# Mutating an antibody Fv against a DUF3969 family protein

The starting design is an antibody Fv that lies across a largely helical, acidic surface of its target, a DUF3969 family protein from Enterobacterales. All structures and effects on binding are computed, not measured.

Target: MKNDMSVIVSMLCKKTPKVMNLIQESLDIFIALRCSSVEEIMNDKTLLDDLNRYVNETLYDEMDLEYGSVIIKIVSNK

Starting design: VH: QVQLQESGPGLVKPSQTLSLTCSFSGFSVSPSRISMGWIRQPSGKGLEWLAHIKRDDEKYYNPSLKSRLTISKDTSKNQVSLKITSVTAADTAVYFCAHLMSVHNIFDYWGQGTLVTVSS VL: DIQMTQSTSSLSASVGDRVTITCRASQSIGKYLNWYQQKPGKAVKLLIYYAINLRSGVPSRFSGSGSGTDYTLTISSLQQEDFATYFCQQFYSSSFTFGQGTKLEIK

The predicted pose of the binder on its target:
Amino acid sequence: MKNDMSVIVSMLCKKTPKVMNLIQESLDIFIALRCSSVEEIMNDKTLLDDLNRYVNETLYDEMDLEYGSVIIKIVSNK
Amino acid sequence: QVQLQESGPGLVKPSQTLSLTCSFSGFSVSPSRISMGWIRQPSGKGLEWLAHIKRDDEKYYNPSLKSRLTISKDTSKNQVSLKITSVTAADTAVYFCAHLMSVHNIFDYWGQGTLVTVSS
Amino acid sequence: DIQMTQSTSSLSASVGDRVTITCRASQSIGKYLNWYQQKPGKAVKLLIYYAINLRSGVPSRFSGSGSGTDYTLTISSLQQEDFATYFCQQFYSSSFTFGQGTKLEIK
């Protein structure tokens, strides 16, 4: 994987290992099921919206965090 | 710290109803949001999923056993319970409860299990 | 029901060996598959989720692979604590099913 993209996590909640593990697990699952790479998500707004929904549903269910507490963005390092 | 503890009768006679309880604590969410499943294992055999209950009280049952199973959640006691009616020797097993990550569909924490023997 | 088959019920190996455990589904399950480890007297432990993803805190010698109907769990250099029974589990359907298990024993 080239080092030319970054996943940015904007959080309105406290950054804890548990929250970060849940976010990483959600990313892993989403990539395994819905796409082939992080680059594919950057190029498809529907996939990015779906990823954000998936992550926030997980955090709501497991941490009582309000929907929108975390926003995932994918940016080019260029 | 997450803790799950199964509780059951140990010994049940054939044709009776088997009642199991899973007491849980240490989760970061209110008890009403907890999803929990039951899995059993006969001696020397594999694992069999029985049922699970999600945060909206939505219930899922193994189709081969559905007519005999009832799962319920008591949020005031931090408990999830399973009843199995009309038990036979085939219901002798170790019974596990396990926390279900509802969105991921993963059993991420399991209890130690409790043995139930069906014998006359 | 989707039937999960672990063709090997028992496997003998030595510390340091590379071990491969297989699991086959009766239909394609799209990587909706988890791997669990069971040791006597201990709670069952999730190792691999969604076929290929290593759970946090699980040693990196464990890995998962596969797609469609065929899946494998690999231990690259077996350690003493890895002697256990390993189960695959599908959740492609709402009726979850497990493989019969593969018991990994000391040779």

Numbering is sequential along each chain. H: and L: mark the binder's heavy and light chains, and target residues have no prefix.

In CDR-H3, H:His104 sits among Glu25, Ser26, Ile29, Tyr54 and Thr58. CDR-H1 and CDR-H2 cover Tyr60 through Asp64, while the light chain meets the helix running from Glu25 to Leu33. Each candidate is made from, and compared with, the best design so far, and mutations carry forward only where stated.

## 1. H:H104S

H:His104 hydrogen-bonds to Ser26 and Thr58 and rests against Glu25, Ile29 and Tyr54. Serine here is predicted to diminish binding sharply. No reliable bound structure emerges, probably because serine is too short to span this site.

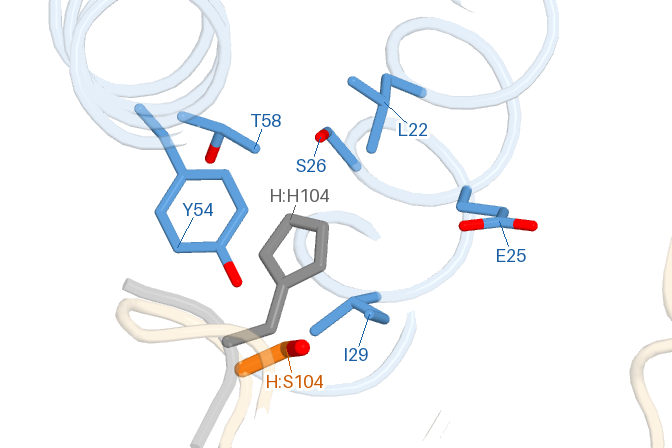
H:H104S near Ser26 and Thr58, with the old side chain gray, the new one orange and target residues blue. These views use one predicted model apiece and draw its polar contacts as dashes; the discussion ignores those that don't recur across predictions.

## 2. H:S30N

H:Ser30 in CDR-H1 has no stable target contact. Asparagine leaves predicted binding essentially unchanged and is not kept. It also fails to engage the target, which likely explains the tolerance.

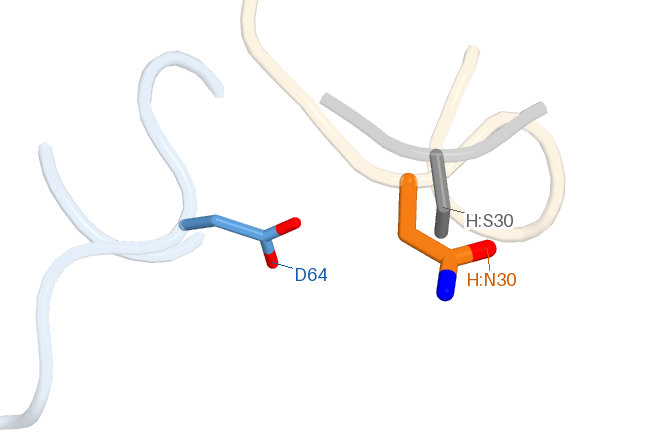
H:S30N, shown with Asp64.

## 3. L:K31E and L:S56T

L:Lys31 in CDR-L1 grazes Ala32, and L:Ser56 in CDR-L2 grazes Asn21. Together, the mutations are predicted to diminish binding greatly. The Fv's placement becomes uncertain. Such light contacts explain little, though the acidic target may repel the new glutamate.

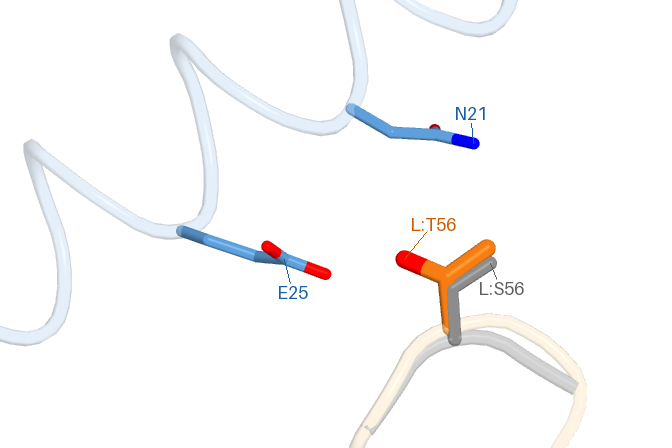
L:S56T, shown with Asn21 and Glu25.

## 4. H:V29W, H:V103Y and L:Y50W

H:Val29 lies against Glu62, Met63 and Asp64; H:Val103 against Tyr54, Glu57, Thr58 and Asp61; and L:Tyr50 against Ile29 and Leu33. Enlarging all three is predicted to diminish binding severely. The complex cannot be modelled with confidence, perhaps because the added bulk crowds the interface.

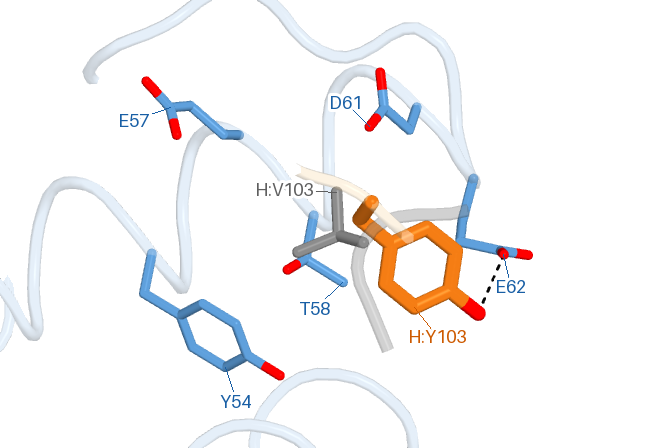
H:V103Y beside Tyr54, Glu57, Thr58 and Asp61.

## 5. H:S28V and H:R55W

H:Ser28 hydrogen-bonds to Lys18 and touches Met63, while H:Arg55 in CDR-H2 touches Tyr60 and forms a salt bridge with Asp61. The prediction is diminished binding. New contacts are uncertain, but neither replacement can reproduce its predecessor's polar interaction, a plausible cause.

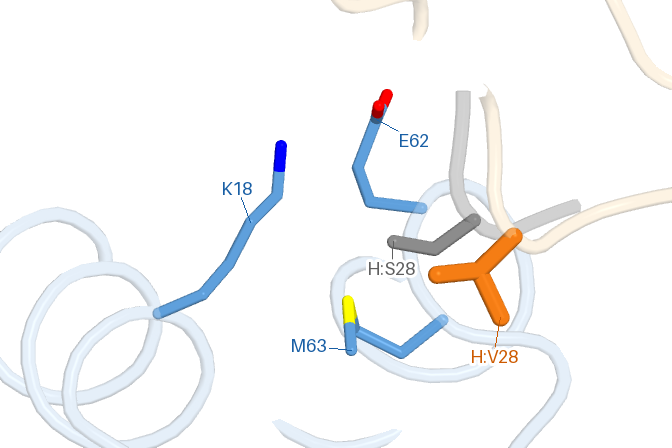
H:S28V beside Lys18 and Met63.

## 6. H:V29D, H:S102Y and L:Y49H

H:Val29 contacts Glu62 through Asp64, and H:Ser102 brushes Asp61 and Glu62. The framework residue L:Tyr49 lies over Glu25 and Ile29 and hydrogen-bonds to Asp28. This combination is predicted to diminish binding strongly. It yields no dependable structure, and aspartate facing acidic residues is one possible culprit.

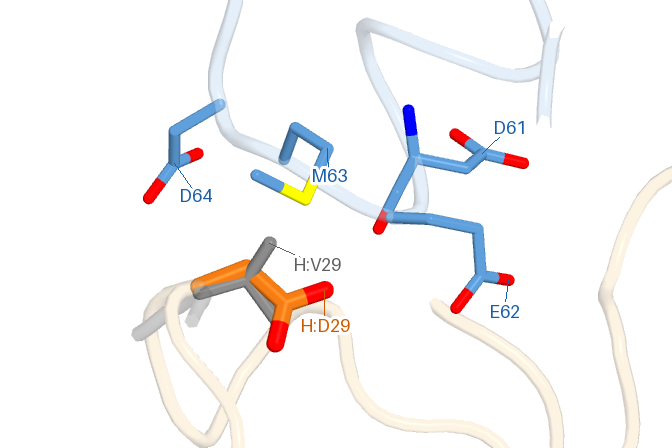
H:V29D overlaid on the earlier pose, near Asp61 through Asp64.

## 7. H:M101K, H:S102Q and H:V103L

In CDR-H3, H:Met101 touches Glu62, H:Ser102 skims Asp61 and Glu62, and H:Val103 rests on the helix bearing Tyr54. These mutations are predicted to boost binding, and all carry forward.

H:Lys101 keeps the Glu62 contact, reaches Leu22 and forms a salt bridge with Glu25. H:Gln102 remains in marginal contact. H:Leu103 meets Glu57 and Asp61, and its backbone hydrogen-bonds to Tyr54. Nearby, H:His104 gains a hydrogen bond to Glu25, while H:Arg33 loses one to Tyr60. Better charge pairing may contribute, although no mutation is isolated.

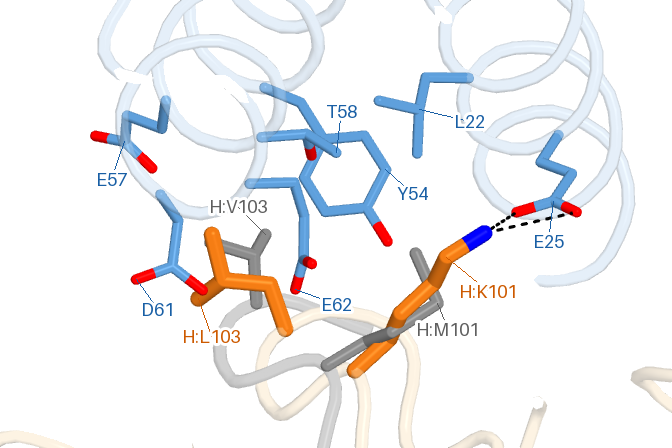
H:V103L and H:M101K among Leu22, Glu25, Tyr54, Glu57 and Glu62.

## 8. H:I106P and L:Y49K

H:Ile106 in CDR-H3 just reaches Glu25 and Ile29, which L:Tyr49 covers while bonding to Asp28. Predicted binding diminishes steeply with this pair. No clear binding mode remains. Proline may distort the loop, or lysine's favorable charge may not compensate for the lost ring.

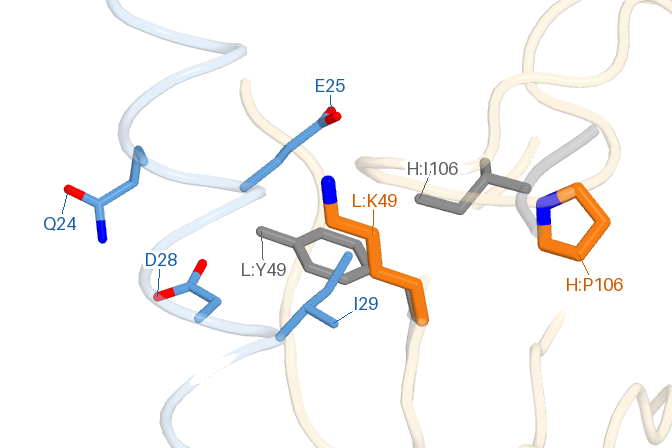
L:Y49K and H:I106P overlaid on the earlier pose, near Glu25, Asp28 and Ile29.

## 9. H:R55G

H:Arg55 pairs with Asp61. Removing its side chain is predicted to diminish binding greatly. The Fv has no settled position, suggesting that the salt bridge is an anchor, though glycine could also loosen the loop.

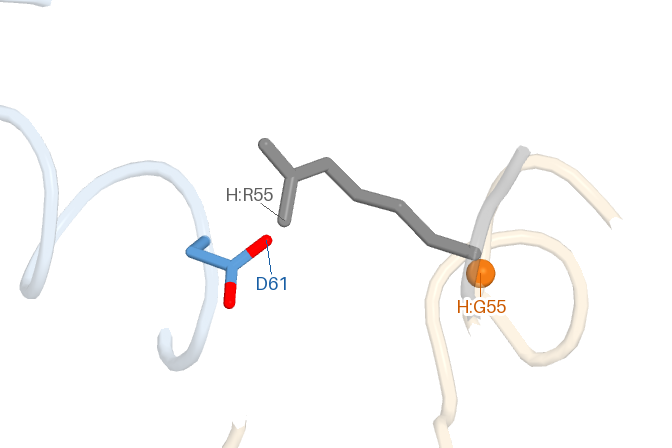
H:R55G overlaid on the earlier pose, near Asp61.

## 10. L:F96W

L:Phe96 in CDR-L3 makes no persistent target contact. Tryptophan is predicted to boost binding and is retained. It has no persistent contact either, so contacts do not explain the gain. The larger ring might brace neighboring binder loops.

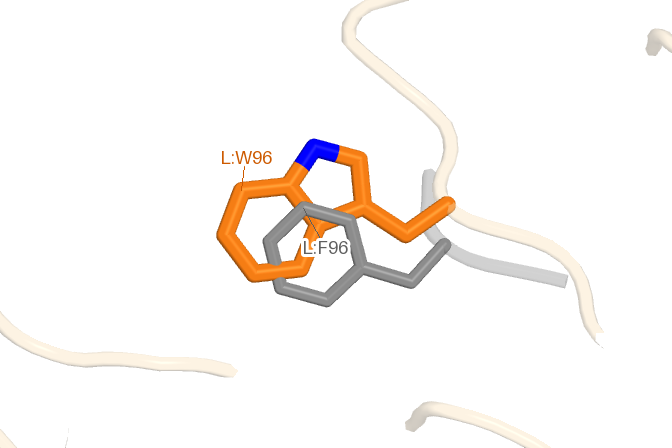
L:F96W, with no target residue close enough to draw.

## 11. H:L103Q and H:H104V

H:Leu103 contacts Tyr54, Glu57 and Asp61, and H:His104 hydrogen-bonds to Glu25, Ser26 and Thr58. Replacing both is predicted to diminish binding sharply. The bound arrangement is unresolved. Valine's side chain cannot make histidine's hydrogen bonds, a likely cost, but glutamine may also contribute.

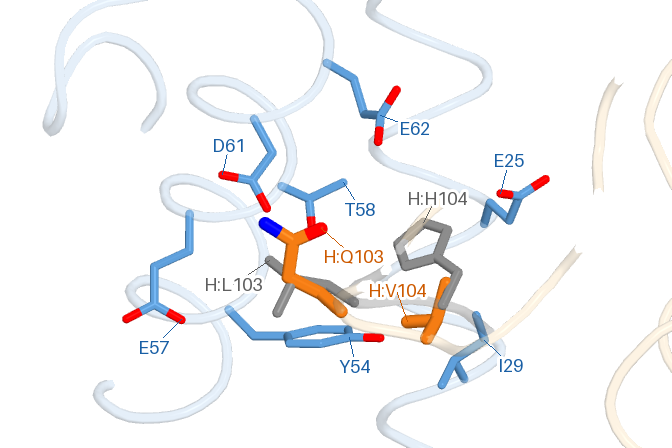
H:H104V and H:L103Q overlaid on the earlier pose, near Glu25, Tyr54 and Thr58.

## 12. H:S28W and H:V29T

In CDR-H1, H:Ser28 now touches only Met63, and H:Val29 lies along Glu62 through Asp64. A boost in binding is predicted, and both mutations join the best design so far.

H:Trp28 rests against Lys18 and Met63. H:Thr29 contacts Asp61 and Glu62 and hydrogen-bonds to the Asp61 backbone. The broad ring plausibly suits those long side chains, while threonine adds a hydroxyl at about valine's size. Either could account for the gain.

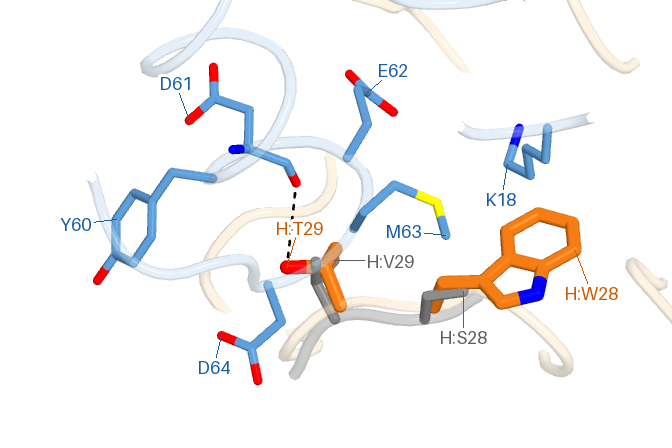
H:V29T and H:S28W beside Lys18, Asp61, Glu62 and Met63.

## 13. L:N53S

L:Asn53 in CDR-L2 leans on Asp28. Shortening it to serine is predicted to diminish binding severely. No trustworthy structure results, and the modest original contact does not explain so large an effect.

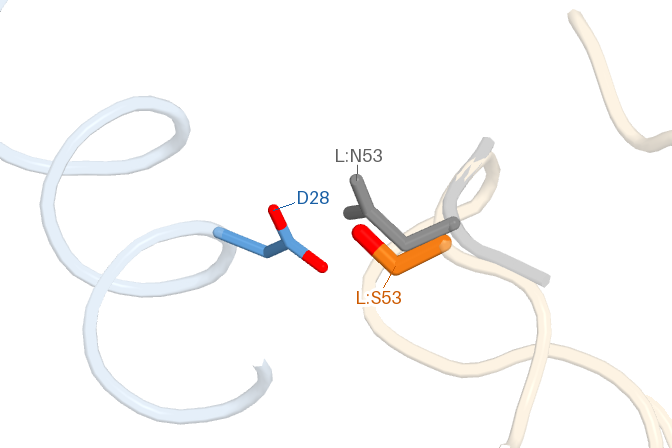
L:N53S overlaid on the earlier pose, near Asp28.

## 14. L:K31S and L:Y49G

L:Lys31 brushes Ala32, while L:Tyr49 engages Glu25, Asp28 and Ile29. This candidate's predicted binding is much diminished. Its placement is unreliable, plausibly because glycine gives up tyrosine's packing and hydrogen bond, although the lost positive charge may matter too.

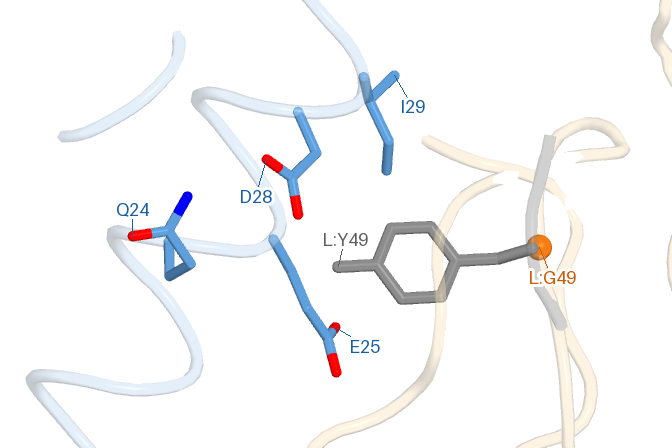
L:Y49G overlaid on the earlier pose, near Glu25, Asp28 and Ile29.

## 15. H:T29V and H:L103V

H:Thr29 bonds to the Asp61 backbone, and H:Leu103 now contacts Tyr54, Glu57 and Thr58. Restoring both starting valines is predicted to diminish binding.

H:Val29 returns to Glu62 through Asp64 without the hydrogen bond, and H:Asp108 comes close to the like-charged Glu62. Both changes may be costly. H:Val103 keeps the backbone bond to Tyr54, so that bond does not require leucine.

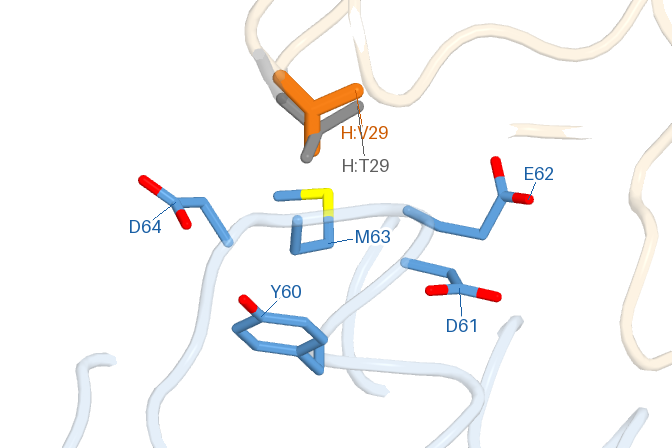
H:T29V beside Tyr60 through Asp64.

## 16. H:H104Q, L:K31I and L:N53K

H:His104 bonds to Glu25 and Ser26, L:Lys31 skims Ala32, and L:Asn53 touches Asp28. The set is predicted to diminish binding strongly. New contacts cannot be assigned. Glutamine may be a poor substitute for the histidine ring, but either light-chain mutation could also be responsible.

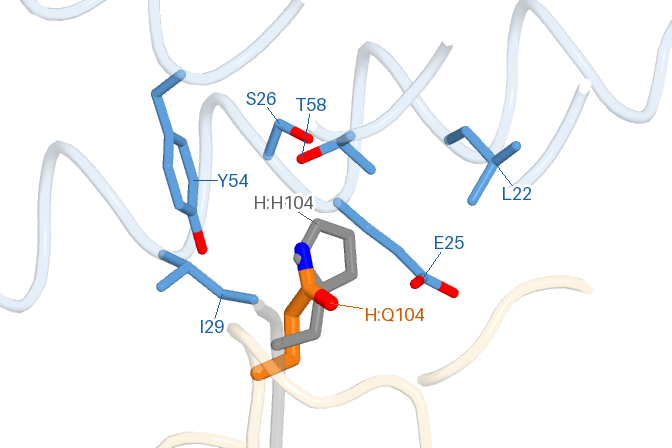
H:H104Q overlaid on the earlier pose, near Glu25, Ser26 and Tyr54.

## 17. H:W28S and H:K101M

H:Trp28 covers Lys18 and Met63, and H:Lys101 pairs with Glu25 and touches Glu62. Reverting both diminishes predicted binding.

H:Ser28 regains its hydrogen bond to Lys18, and H:Met101 contacts Leu22 and Glu62. However, the Glu25 salt bridge disappears, as does a hydrogen bond that H:Gln102 has by now formed with Asp61. These losses, with the smaller surface at H:28, probably outweigh the gains.

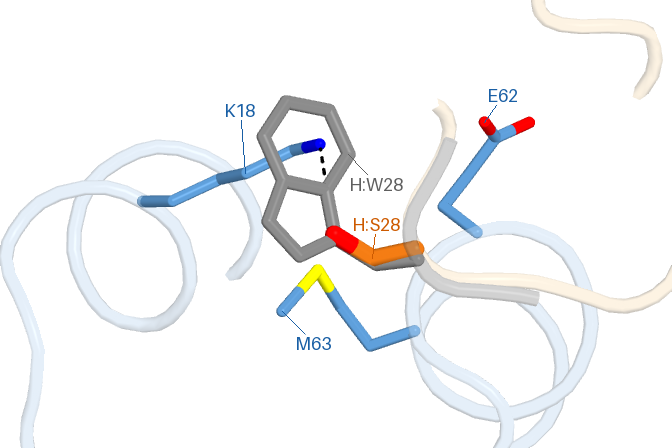
H:W28S beside Lys18 and Met63.

## 18. H:R33N and H:L103F

H:Arg33 in CDR-H1 again hydrogen-bonds to Tyr60 and forms a salt bridge with Asp64, while H:Leu103 contacts Tyr54, Glu57 and Thr58. The mutations are predicted to diminish binding greatly.

H:Asn33 merely touches Asp64, H:Phe103 lies on the helix without the backbone bond to Tyr54, and H:Thr29 loses its hold on Asp61 and Glu62. A new salt bridge between H:Arg55 and Asp64 apparently cannot offset this disrupted polar network.

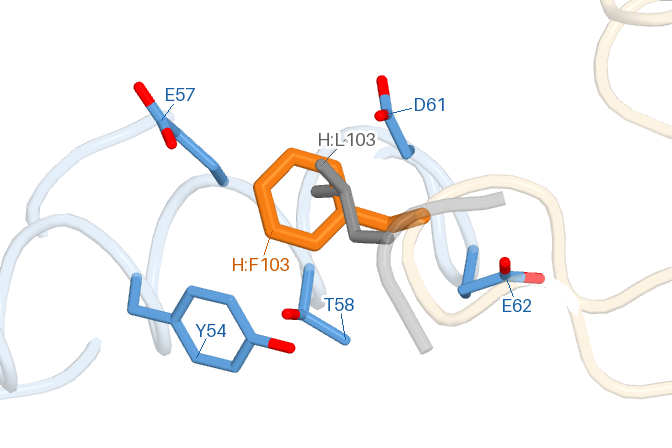
H:L103F beside Tyr54, Glu57, Thr58 and Asp61.

## The final design and what the target favors

Candidate 12 is the best overall, carrying H:S28W, H:V29T, H:M101K, H:S102Q, H:V103L and L:F96W. Its predicted binding is far better than the starting design's, and its interface is modelled with confidence.

Final design: VH: QVQLQESGPGLVKPSQTLSLTCSFSGFWTSPSRISMGWIRQPSGKGLEWLAHIKRDDEKYYNPSLKSRLTISKDTSKNQVSLKITSVTAADTAVYFCAHLKQLHNIFDYWGQGTLVTVSS VL: DIQMTQSTSSLSASVGDRVTITCRASQSIGKYLNWYQQKPGKAVKLLIYYAINLRSGVPSRFSGSGSGTDYTLTISSLQQEDFATYFCQQFYSSSWTFGQGTKLEIK

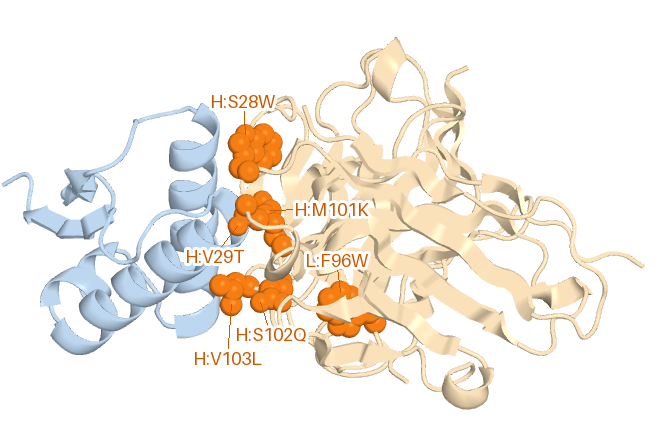
The final complex, with the target pale blue, the binder pale orange and side chains that differ from the start as orange spheres.

The predictions favor positive side chains matched to the target's carboxylates: H:Arg33 with Asp64, H:Arg55 with Asp61 and H:Lys101 with Glu25. At the center they favor H:His104, whose ring both packs and hydrogen-bonds. Along the helix from Glu25 to Leu33, the preferred design keeps aromatic L:Tyr32, L:Tyr49 and L:Tyr50 beside the amide of L:Asn53.

Single mutations support H:His104, H:Arg55, L:Asn53 and, outside the contact surface, L:Trp96. A broad ring at H:28, a small hydroxyl-bearing residue at H:29, and lysine, glutamine and leucine at H:101 through H:103 are supported only in combination.

The predictions disfavor shortening H:His104, H:Arg55 or L:Asn53. With less certainty about the individual causes, they also argue against replacing H:Arg33, L:Lys31 or L:Tyr49, adding negative charge near this acidic surface, and placing bulky aromatics at H:29 or H:103.